Student: How can a small protein satisfy both the backbone hydrogen bonds of an exposed strand and the greasy helical surface beside it, with arginines at the rim? That is the problem this site on Bradyrhizobium thymidylate synthase poses for a 66-residue minibinder.

The target is: MRAALDRMLKLKKKISVDTVAFTIFPERLWKIARGDRERLFALYSGAFPRYVAMNRSVNGRGLYFERMTHFNEATPSNGNQLEFILTNWKEGVRDTMLQVSIFDPARDHTRQARIVFPCLQHVSFVPTNEGLVANAFYATQYVFDKAYGNYLGLARLGAFMAHEMQLPLVRLNVTVGVAKLDGVKKKDASLEPMIAALRAAVAPSIVPGIGEPVGLAGGVSV

The starting binder is: MKRRQIEIVIRSDDGMEMIFRINVPTDNEDEIKELADRHKEFAIQTMRELGLDVVEVKSVRSFDSD

Computed backbone of the complex, before any changes:
């Protein structure tokens, strides 16, 4: 499934699923950090100027993870909103302060149609008796170009925050203001290999249940 | 122009949920189905990449009237 989608994205000169996911959460750096979030933030901060230099037109207005961790140093979070949340959680400060702003009116309110605009606007973390809930808002979502990478990145971000808060991740809520079938035509042959791969990846593992339920045939056991 | 909202719920055997509430700017039934199907498939694959077993997938549509 991912390989077919990445081939289609490459043919349309779009970025890969993993690259999209990385803009929200740098999973490879988290693996290198081996559970040390201070090292994660340092690795990302050190690498970010190179990410800008690699594609200044796309990355020059910031990336989602950069906006979350380097938002505004003149604020109480000193720019790292994720670390602020984690410190407040450890110190027992209550839950309405667990907000991550990505949209910045000072930068993003523009009448220029060609200026890059962050589609992901905000993430809210809500600890509950059952575990951590993450709520995300997208102004616009491009289904084929971006949706898989975005949702994978959000799930990885949510899992990271839950891990660091010592809670299970129990829910990821995503609201999309406008979803778009980005340039897809009904008979676009470039999509057929990706659609076939998606159907094959899902069909053997689906067991019907309530409301089109899917049961993956339990864990593999020989 | 009618608008559609699609709600998609994916649940794992551990009780983790992914919930999507998606507004779509079309009343074309083929496009609405395509959007819903792709979101279901992407969410199932996202759960699998987290090492979770999906046990329930459902979707609900709603319509705005003009």
């Amino acid at each position: 499934m991912r390989a077919a989608l990445d081939r289609m994205l490459k043919l349309k000169k779009k970025i890969s699923v993993d690259t999209v996911a990385f803009t929200i959460f740098p999973e490879r750096l988290w693996k290198i950090a081996r559970g040390d979030r201070e090292r994660l933030f340092a690795l990302y901060s050190g690498a970010f100027p190179r990410y800008v230099a690699m594609n200044r037109s796309v990355n020059g207005r910031g990336l989602y993870f950069e906006r979350m961790t380097h938002f505004n140093e003149a604020t109480p979070s000193n720019g790292n909103q994720l670390e602020f949340i984690l410190t407040n959680w450890k110190e027992g400060v209550r839950d309405t302060m667990l907000q991550v702003s990505i949209f910045d009116p000072a930068r993003d309110h523009t009448r220029q149609a060609r200026i890059v605009f962050p589609c992901l606007q905000h993430v809210s973390f809500v600890p509950t008796n059952e575990g951590l809930v993450a709520n995300a808002f997208y102004a616009t979502q491009y289904v084929f170009d971006k949706a898989y990478g975005n949702y994978l990145g959000l799930a990885r971000l949510g899992a990271f925050m839950a891990h660091e808060m010592q809670l299970p991740l129990v829910r990821l809520n995503v609201t999309v203001g406008v979803a778009k079938l980005d340039g897809v035509k009904k008979k676009d042959a470039s999509l057929e290999p990706m659609i076939a791969a998606l159907r094959a990846a899902v069909a053997p593992s689906i067991v019907p249940g309530i409301g089109e339920p899917v049961g993956l045939a339990g864990g593999v056991s020989v | 122009m009618k608008r559609r909202q699609i709600e998609i719920v994916i649940r794992s055997d551990d009780g983790m949920e992914m919930i999507f509430r998606i507004n779509v700017p079309t009343d074309n039934e083929d496009e609405i189905k395509e959007l819903a199907d792709r979101h279901k498939e992407f969410a199932i694959q996202t759960m699998r990449e987290l090492g979770l077993d999906v046990v329930e997938v459902k979707s609900v549509r709603s319509f705005d009237s003009d």

Tutor: The binder pairs its second strand with the target's strand and lays its first helix against the helical surface. All structures and binding changes here are computed, not measured.

Student: The first trial is D53E, at a binder loop aspartate with no steady target contact. Is it worth synthesizing for tighter binding?

Tutor: Probably not; predicted binding looks unchanged. Glutamate finds no lasting partner either, so the start remains the working design.

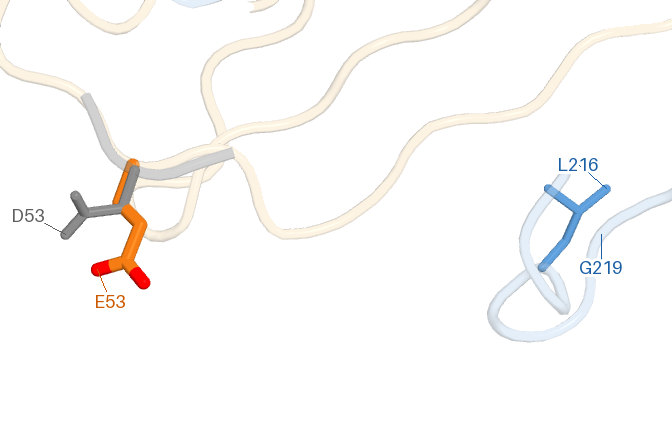
D53E near target Leu216 and Gly219, with the old side chain gray, the new one orange and target residues blue. Dashes in these pictures mark polar contacts in a single prediction; the description keeps to bonds found in a majority of the models.

Student: In the binder's helix, Phe42 rests on target Val143, Ala147, Tyr148 and Leu198, and Thr46 on target Leu152. Is F42E+T46S better, worse or a tie?

Tutor: Far worse, by prediction. The binder shifts, Glu42 keeps only target Tyr148, and Ser46 merely grazes the surface. Putting charge into a nonpolar patch is probably costly, though the two mutations aren't separated.

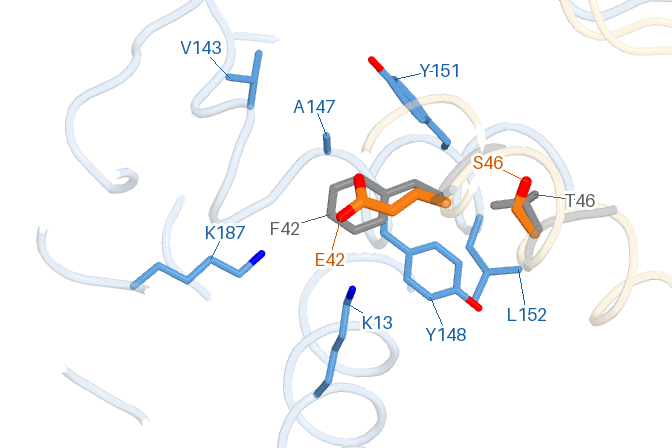
F42E+T46S with target Val143, Ala147, Tyr148, Tyr151 and Leu152.

Student: Binder Glu17 pairs its backbone with target Val170 and Leu172 and forms a salt bridge to Arg171, while the binder's helical Lys40 has no steady contact. Does E17V+K40R make it stickier?

Tutor: No, less sticky in the model. Val17 keeps the backbone pairing, Arg40 engages nothing, and the binder moves. Target Arg171 loses both the salt bridge and its packing with binder Ile19, which plausibly explains the drop.

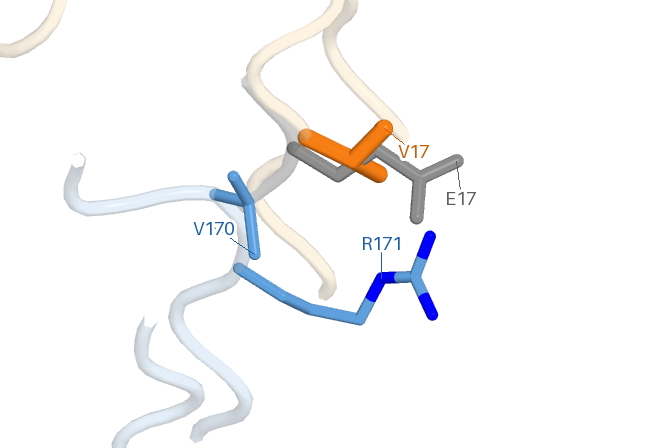
E17V beside target Val170 and Arg171.

Student: Binder helix residues Glu41 and Leu50 touch target Leu198 and Ala155, respectively. Could E41G+L50W cost some grip?

Tutor: Yes, the predicted grip loosens. Gly41 only brushes target Met1, while Trp50 spreads over target Ala155, Ala159 and Leu169 as the binder repositions. Glycine may destabilize the helix, or tryptophan may be too bulky.

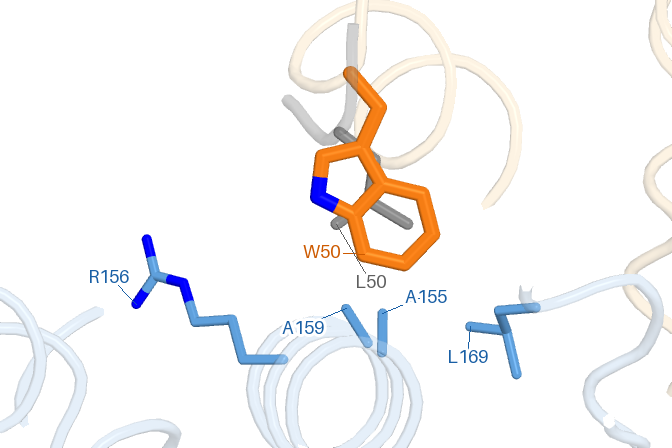
L50W among target Ala155, Arg156, Ala159 and Leu169.

Student: Is L50E alone, replacing that leucine against target Ala155, a neutral change?

Tutor: No, it's computed to be detrimental. Glu50 packs against target Leu152 and bridges to Arg156, and binder His39 gains a hydrogen bond to target Gln141. These gains apparently don't repay removing the leucine and stripping water from a carboxylate.

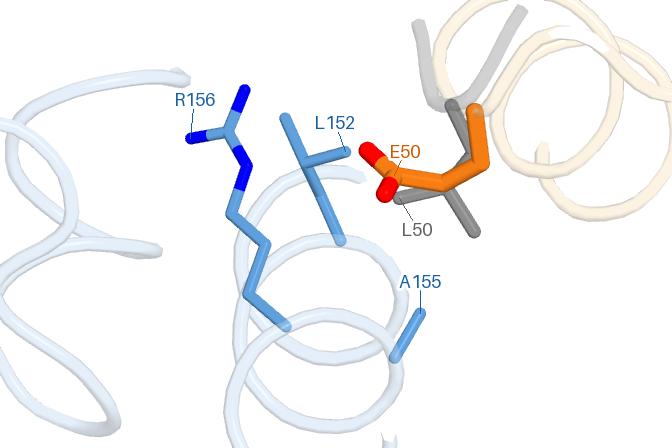
L50E with target Leu152, Ala155 and Arg156.

Student: His39, in the binder's helix, both packs against and hydrogen-bonds to target Tyr151. Is H39R worth making?

Tutor: No, it's predicted to bind worse. Arg39 retains both contacts and adds a hydrogen bond to target Gln141, but the binder shifts and its Asn23 loses a hydrogen bond to the target's Val176 backbone. The longer side chain may disturb the strand's fit.

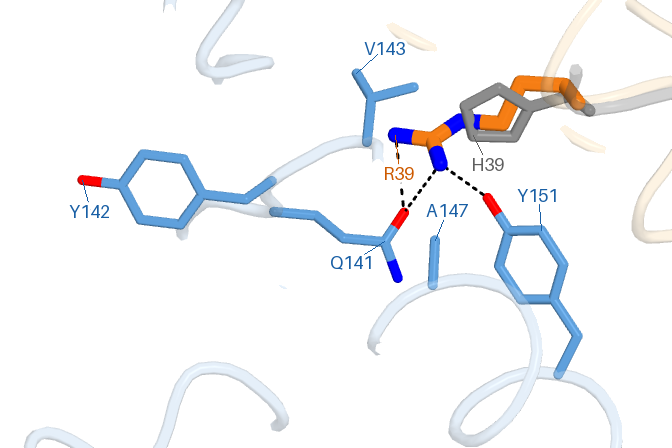
H39R near target Gln141, Val143 and Tyr151.

Student: E17I+L50W replaces the binder's partners for target Arg171 and Ala155. Better, worse or tie?

Tutor: Much worse in the prediction. Ile17 preserves the backbone pairing without the salt bridge, and Trp50 again reaches target Ala159 and Leu169. In the altered pose, binder Arg38 nears the like-charged target Lys13. Losing the bridge is again a suspect, but neither mutation is tested alone.

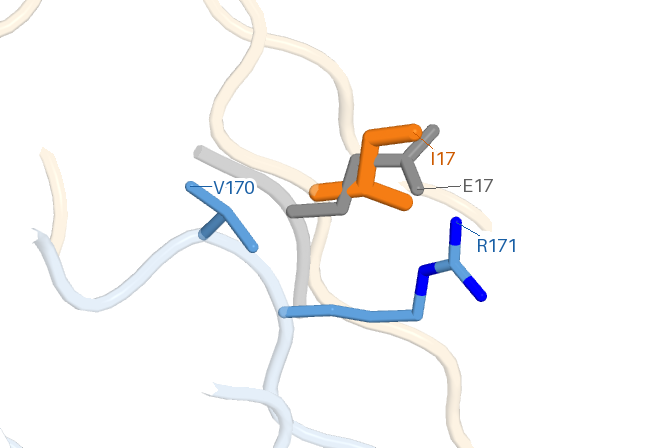
E17I beside target Val170 and Arg171.

Student: The binder's helical Leu35 touches target Val143 and Leu181, and its Phe42 covers the patch around target Ala147. Is L35F+F42V stickier?

Tutor: No, about equally sticky as modelled. The binder resettles, with Phe35 adding target Ala179 and Lys180, and Val42 lying on target Ala147, Tyr148 and Tyr151. A smaller nonpolar residue may suffice at 42, or Phe35 may compensate.

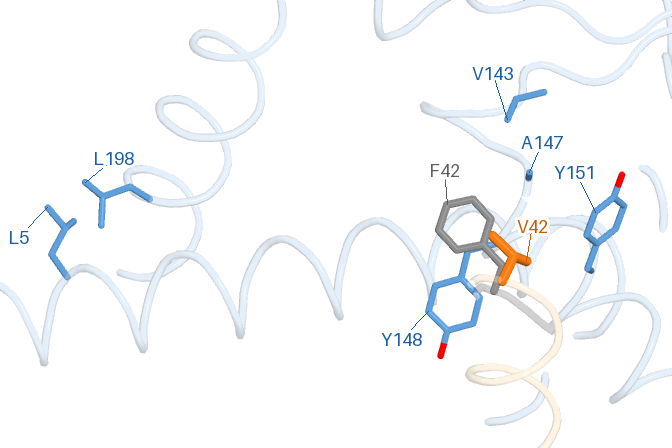
F42V with target Val143, Ala147, Tyr148 and Tyr151.

Student: Could I22F+F42N cost grip? It changes that same phenylalanine and the binder's strand residue Ile22, which leans on target Val176.

Tutor: Yes, the computed grip weakens. Phe22 adds target Ala179, but Asn42 holds only target Tyr148, and the shifted binder loses a hydrogen bond from Asn23 to target Val176. A polar residue at 42 probably covers the patch poorly, though Phe22 may contribute.

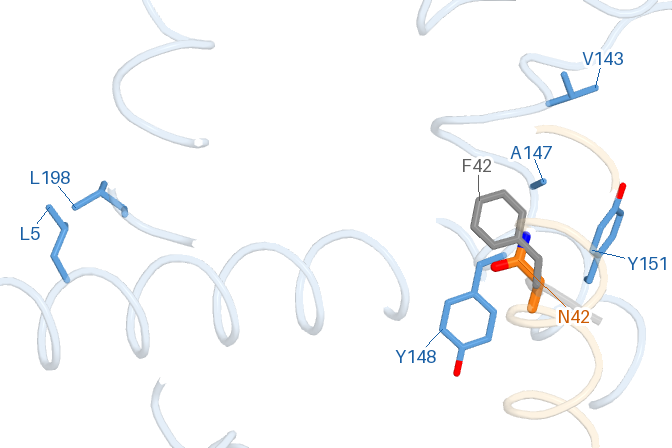
F42N with target Val143, Ala147, Tyr148 and Tyr151.

Student: Binder Asn23 hydrogen-bonds to the backbone of target Val176, Gly177 and Ala179. Is N23K+H39R, which also replaces the histidine on target Tyr151, neutral?

Tutor: No, it's predicted to be strongly detrimental. The pose changes, Lys23 keeps only the backbone bond to target Ala179, and Arg39 again reaches target Gln141 and Tyr151. The loss exceeds that of H39R alone, suggesting that asparagine's hydrogen bonds matter.

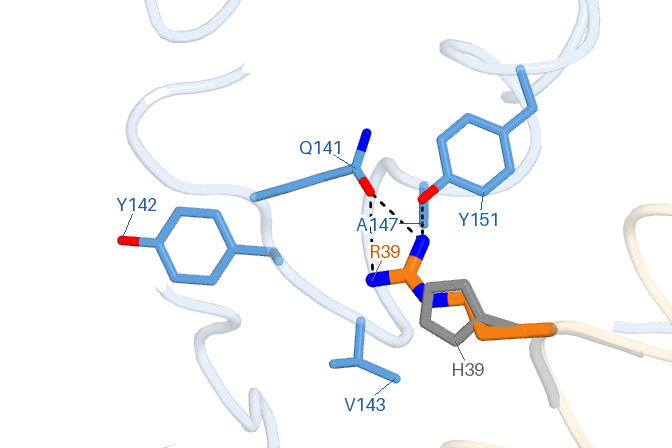
H39R near target Gln141 and Tyr151, with the old binder laid onto the new pose.

Student: Gln45 in the binder's helix touches target Met1 and Tyr148. Does Q45W merit synthesis?

Tutor: Probably not; expected binding is about the same. The binder moves, yet tryptophan meets the same two residues, so its extra surface seems to buy nothing. The start is still the working design.

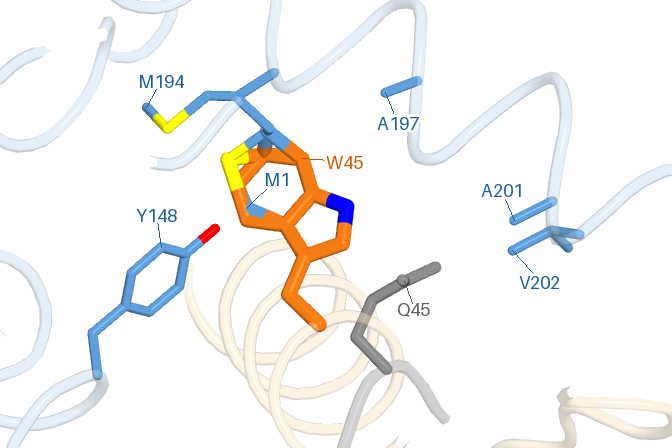
Q45W near target Met1 and Tyr148.

Student: Lys58, on the binder's third strand, has no steady target contact. How would you tag K58I?

Tutor: Better, by prediction, and it becomes the working design. Ile58 has no steady contact either, and binder Thr46 loses its packing with target Leu152, so the contacts don't explain the gain. Isoleucine's preference for strands might help the fold.

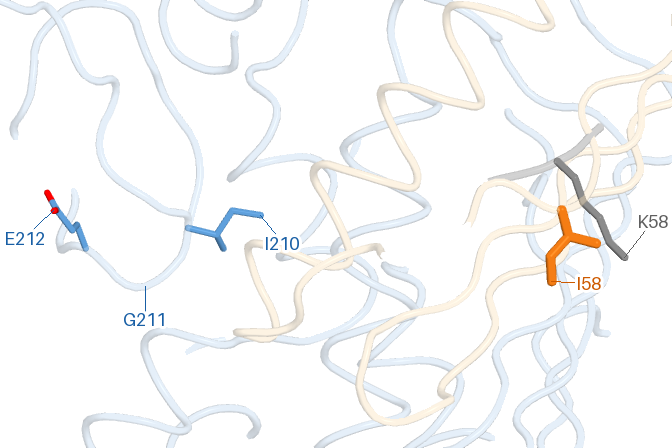
K58I with target Ile210, Gly211 and Glu212.

Student: Binder Phe42 now sits on target Ala147, Tyr148 and Tyr151. Does F42Y make this design stickier?

Tutor: No, it's modelled as about equally sticky, so phenylalanine stays. Tyr42 keeps that packing and hydrogen-bonds to the target's Val143 backbone. Elsewhere some packing returns, while binder Glu49 loses its salt bridge to target Arg2; these changes may cancel.

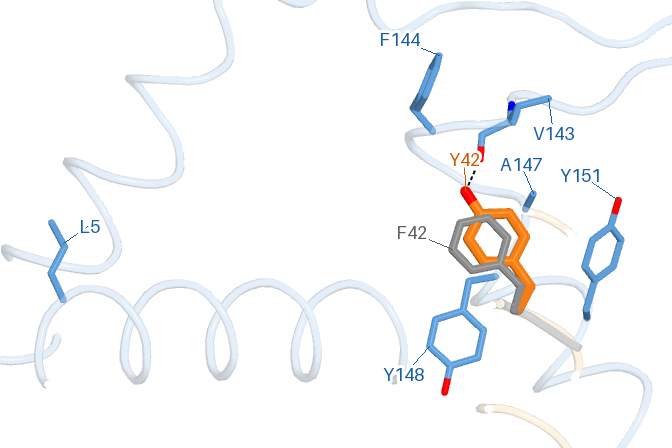
F42Y among target Val143, Ala147, Tyr148 and Tyr151.

Student: The binder's strand residue Phe20 touches target Tyr151 and Val174, and its Leu35 now touches only target Val143. Could F20L+L35I cost grip?

Tutor: No, the predicted grip tightens, and both join the working design. Leu20 keeps the same partners, while Ile35 contacts target Val143, Phe144 and Val184. Binder Met18 gains target Tyr151, binder Glu34 gains target Phe144, and binder His39 bonds to the target's Val143 backbone. The pair may seat helix and strand more snugly, but neither earns the credit alone.

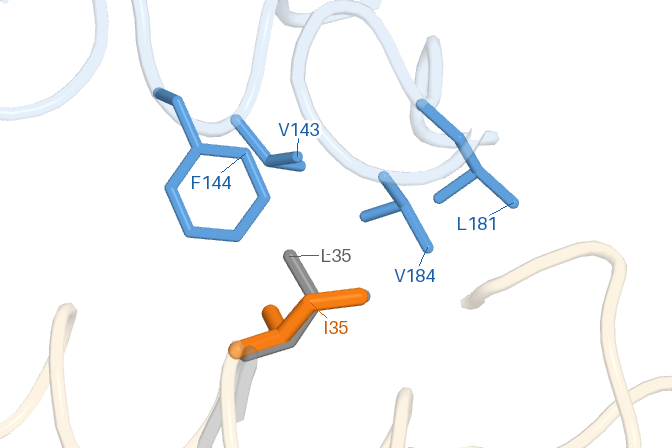
L35I with target Val143, Phe144, Leu181 and Val184.

Student: On the binder's pairing strand, Met18 contacts target Tyr151 and Leu172, and Ile19 lies against target Arg171 and Asn173. Is M18I+I19M neutral?

Tutor: Yes, neutral in the prediction, and it isn't kept. Ile18 scarcely reaches target Leu172, Met19 retains only backbone pairing, and binder Ile35 loses target Val184. The thinner packing doesn't explain the tie.

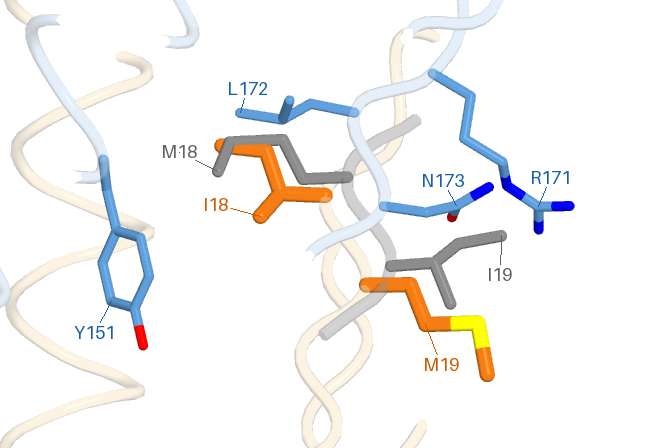
M18I+I19M with target Tyr151, Arg171, Leu172 and Asn173.

Student: Which design is best overall?

Tutor: The one carrying F20L+L35I+K58I, which has a confidently modelled interface and is predicted to bind far better than the start.

Its sequence is: MKRRQIEIVIRSDDGMEMILRINVPTDNEDEIKEIADRHKEFAIQTMRELGLDVVEVISVRSFDSD

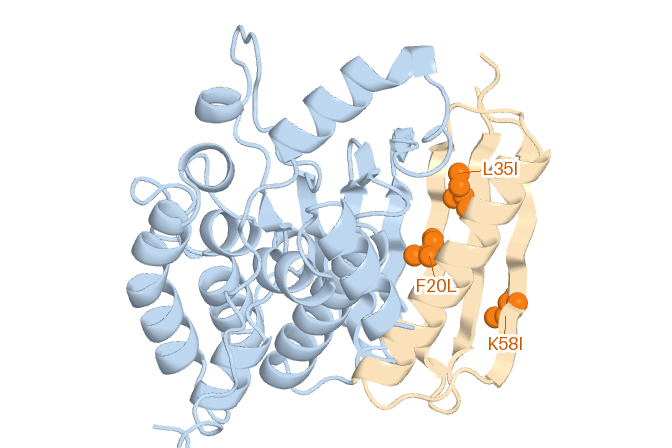
The whole final complex, with the target pale blue, the binder pale orange and side chains that differ from the start as orange spheres.

Student: So what does this target want from a binder?

Tutor: The predictions favor a paired strand running from binder Glu17, which bridges to target Arg171, to binder Asn23, which bonds to the target's backbone. Alongside it they favor nonpolar packing, with binder Leu20 and Ile35 together and Leu50 at the rim. Binder position 42 suits phenylalanine or tyrosine, or valine when accompanied by Phe35. Histidine suits 39, and isoleucine helps at 58 without steady contact.

They argue against arginine at binder position 39 and glutamate at 50. Less certainly, because those mutations come in pairs, they discourage replacing Glu17 or Asn23, putting glutamate or asparagine at 42, or putting tryptophan at 50. An added hydrogen bond or salt bridge here is no guarantee of better predicted binding.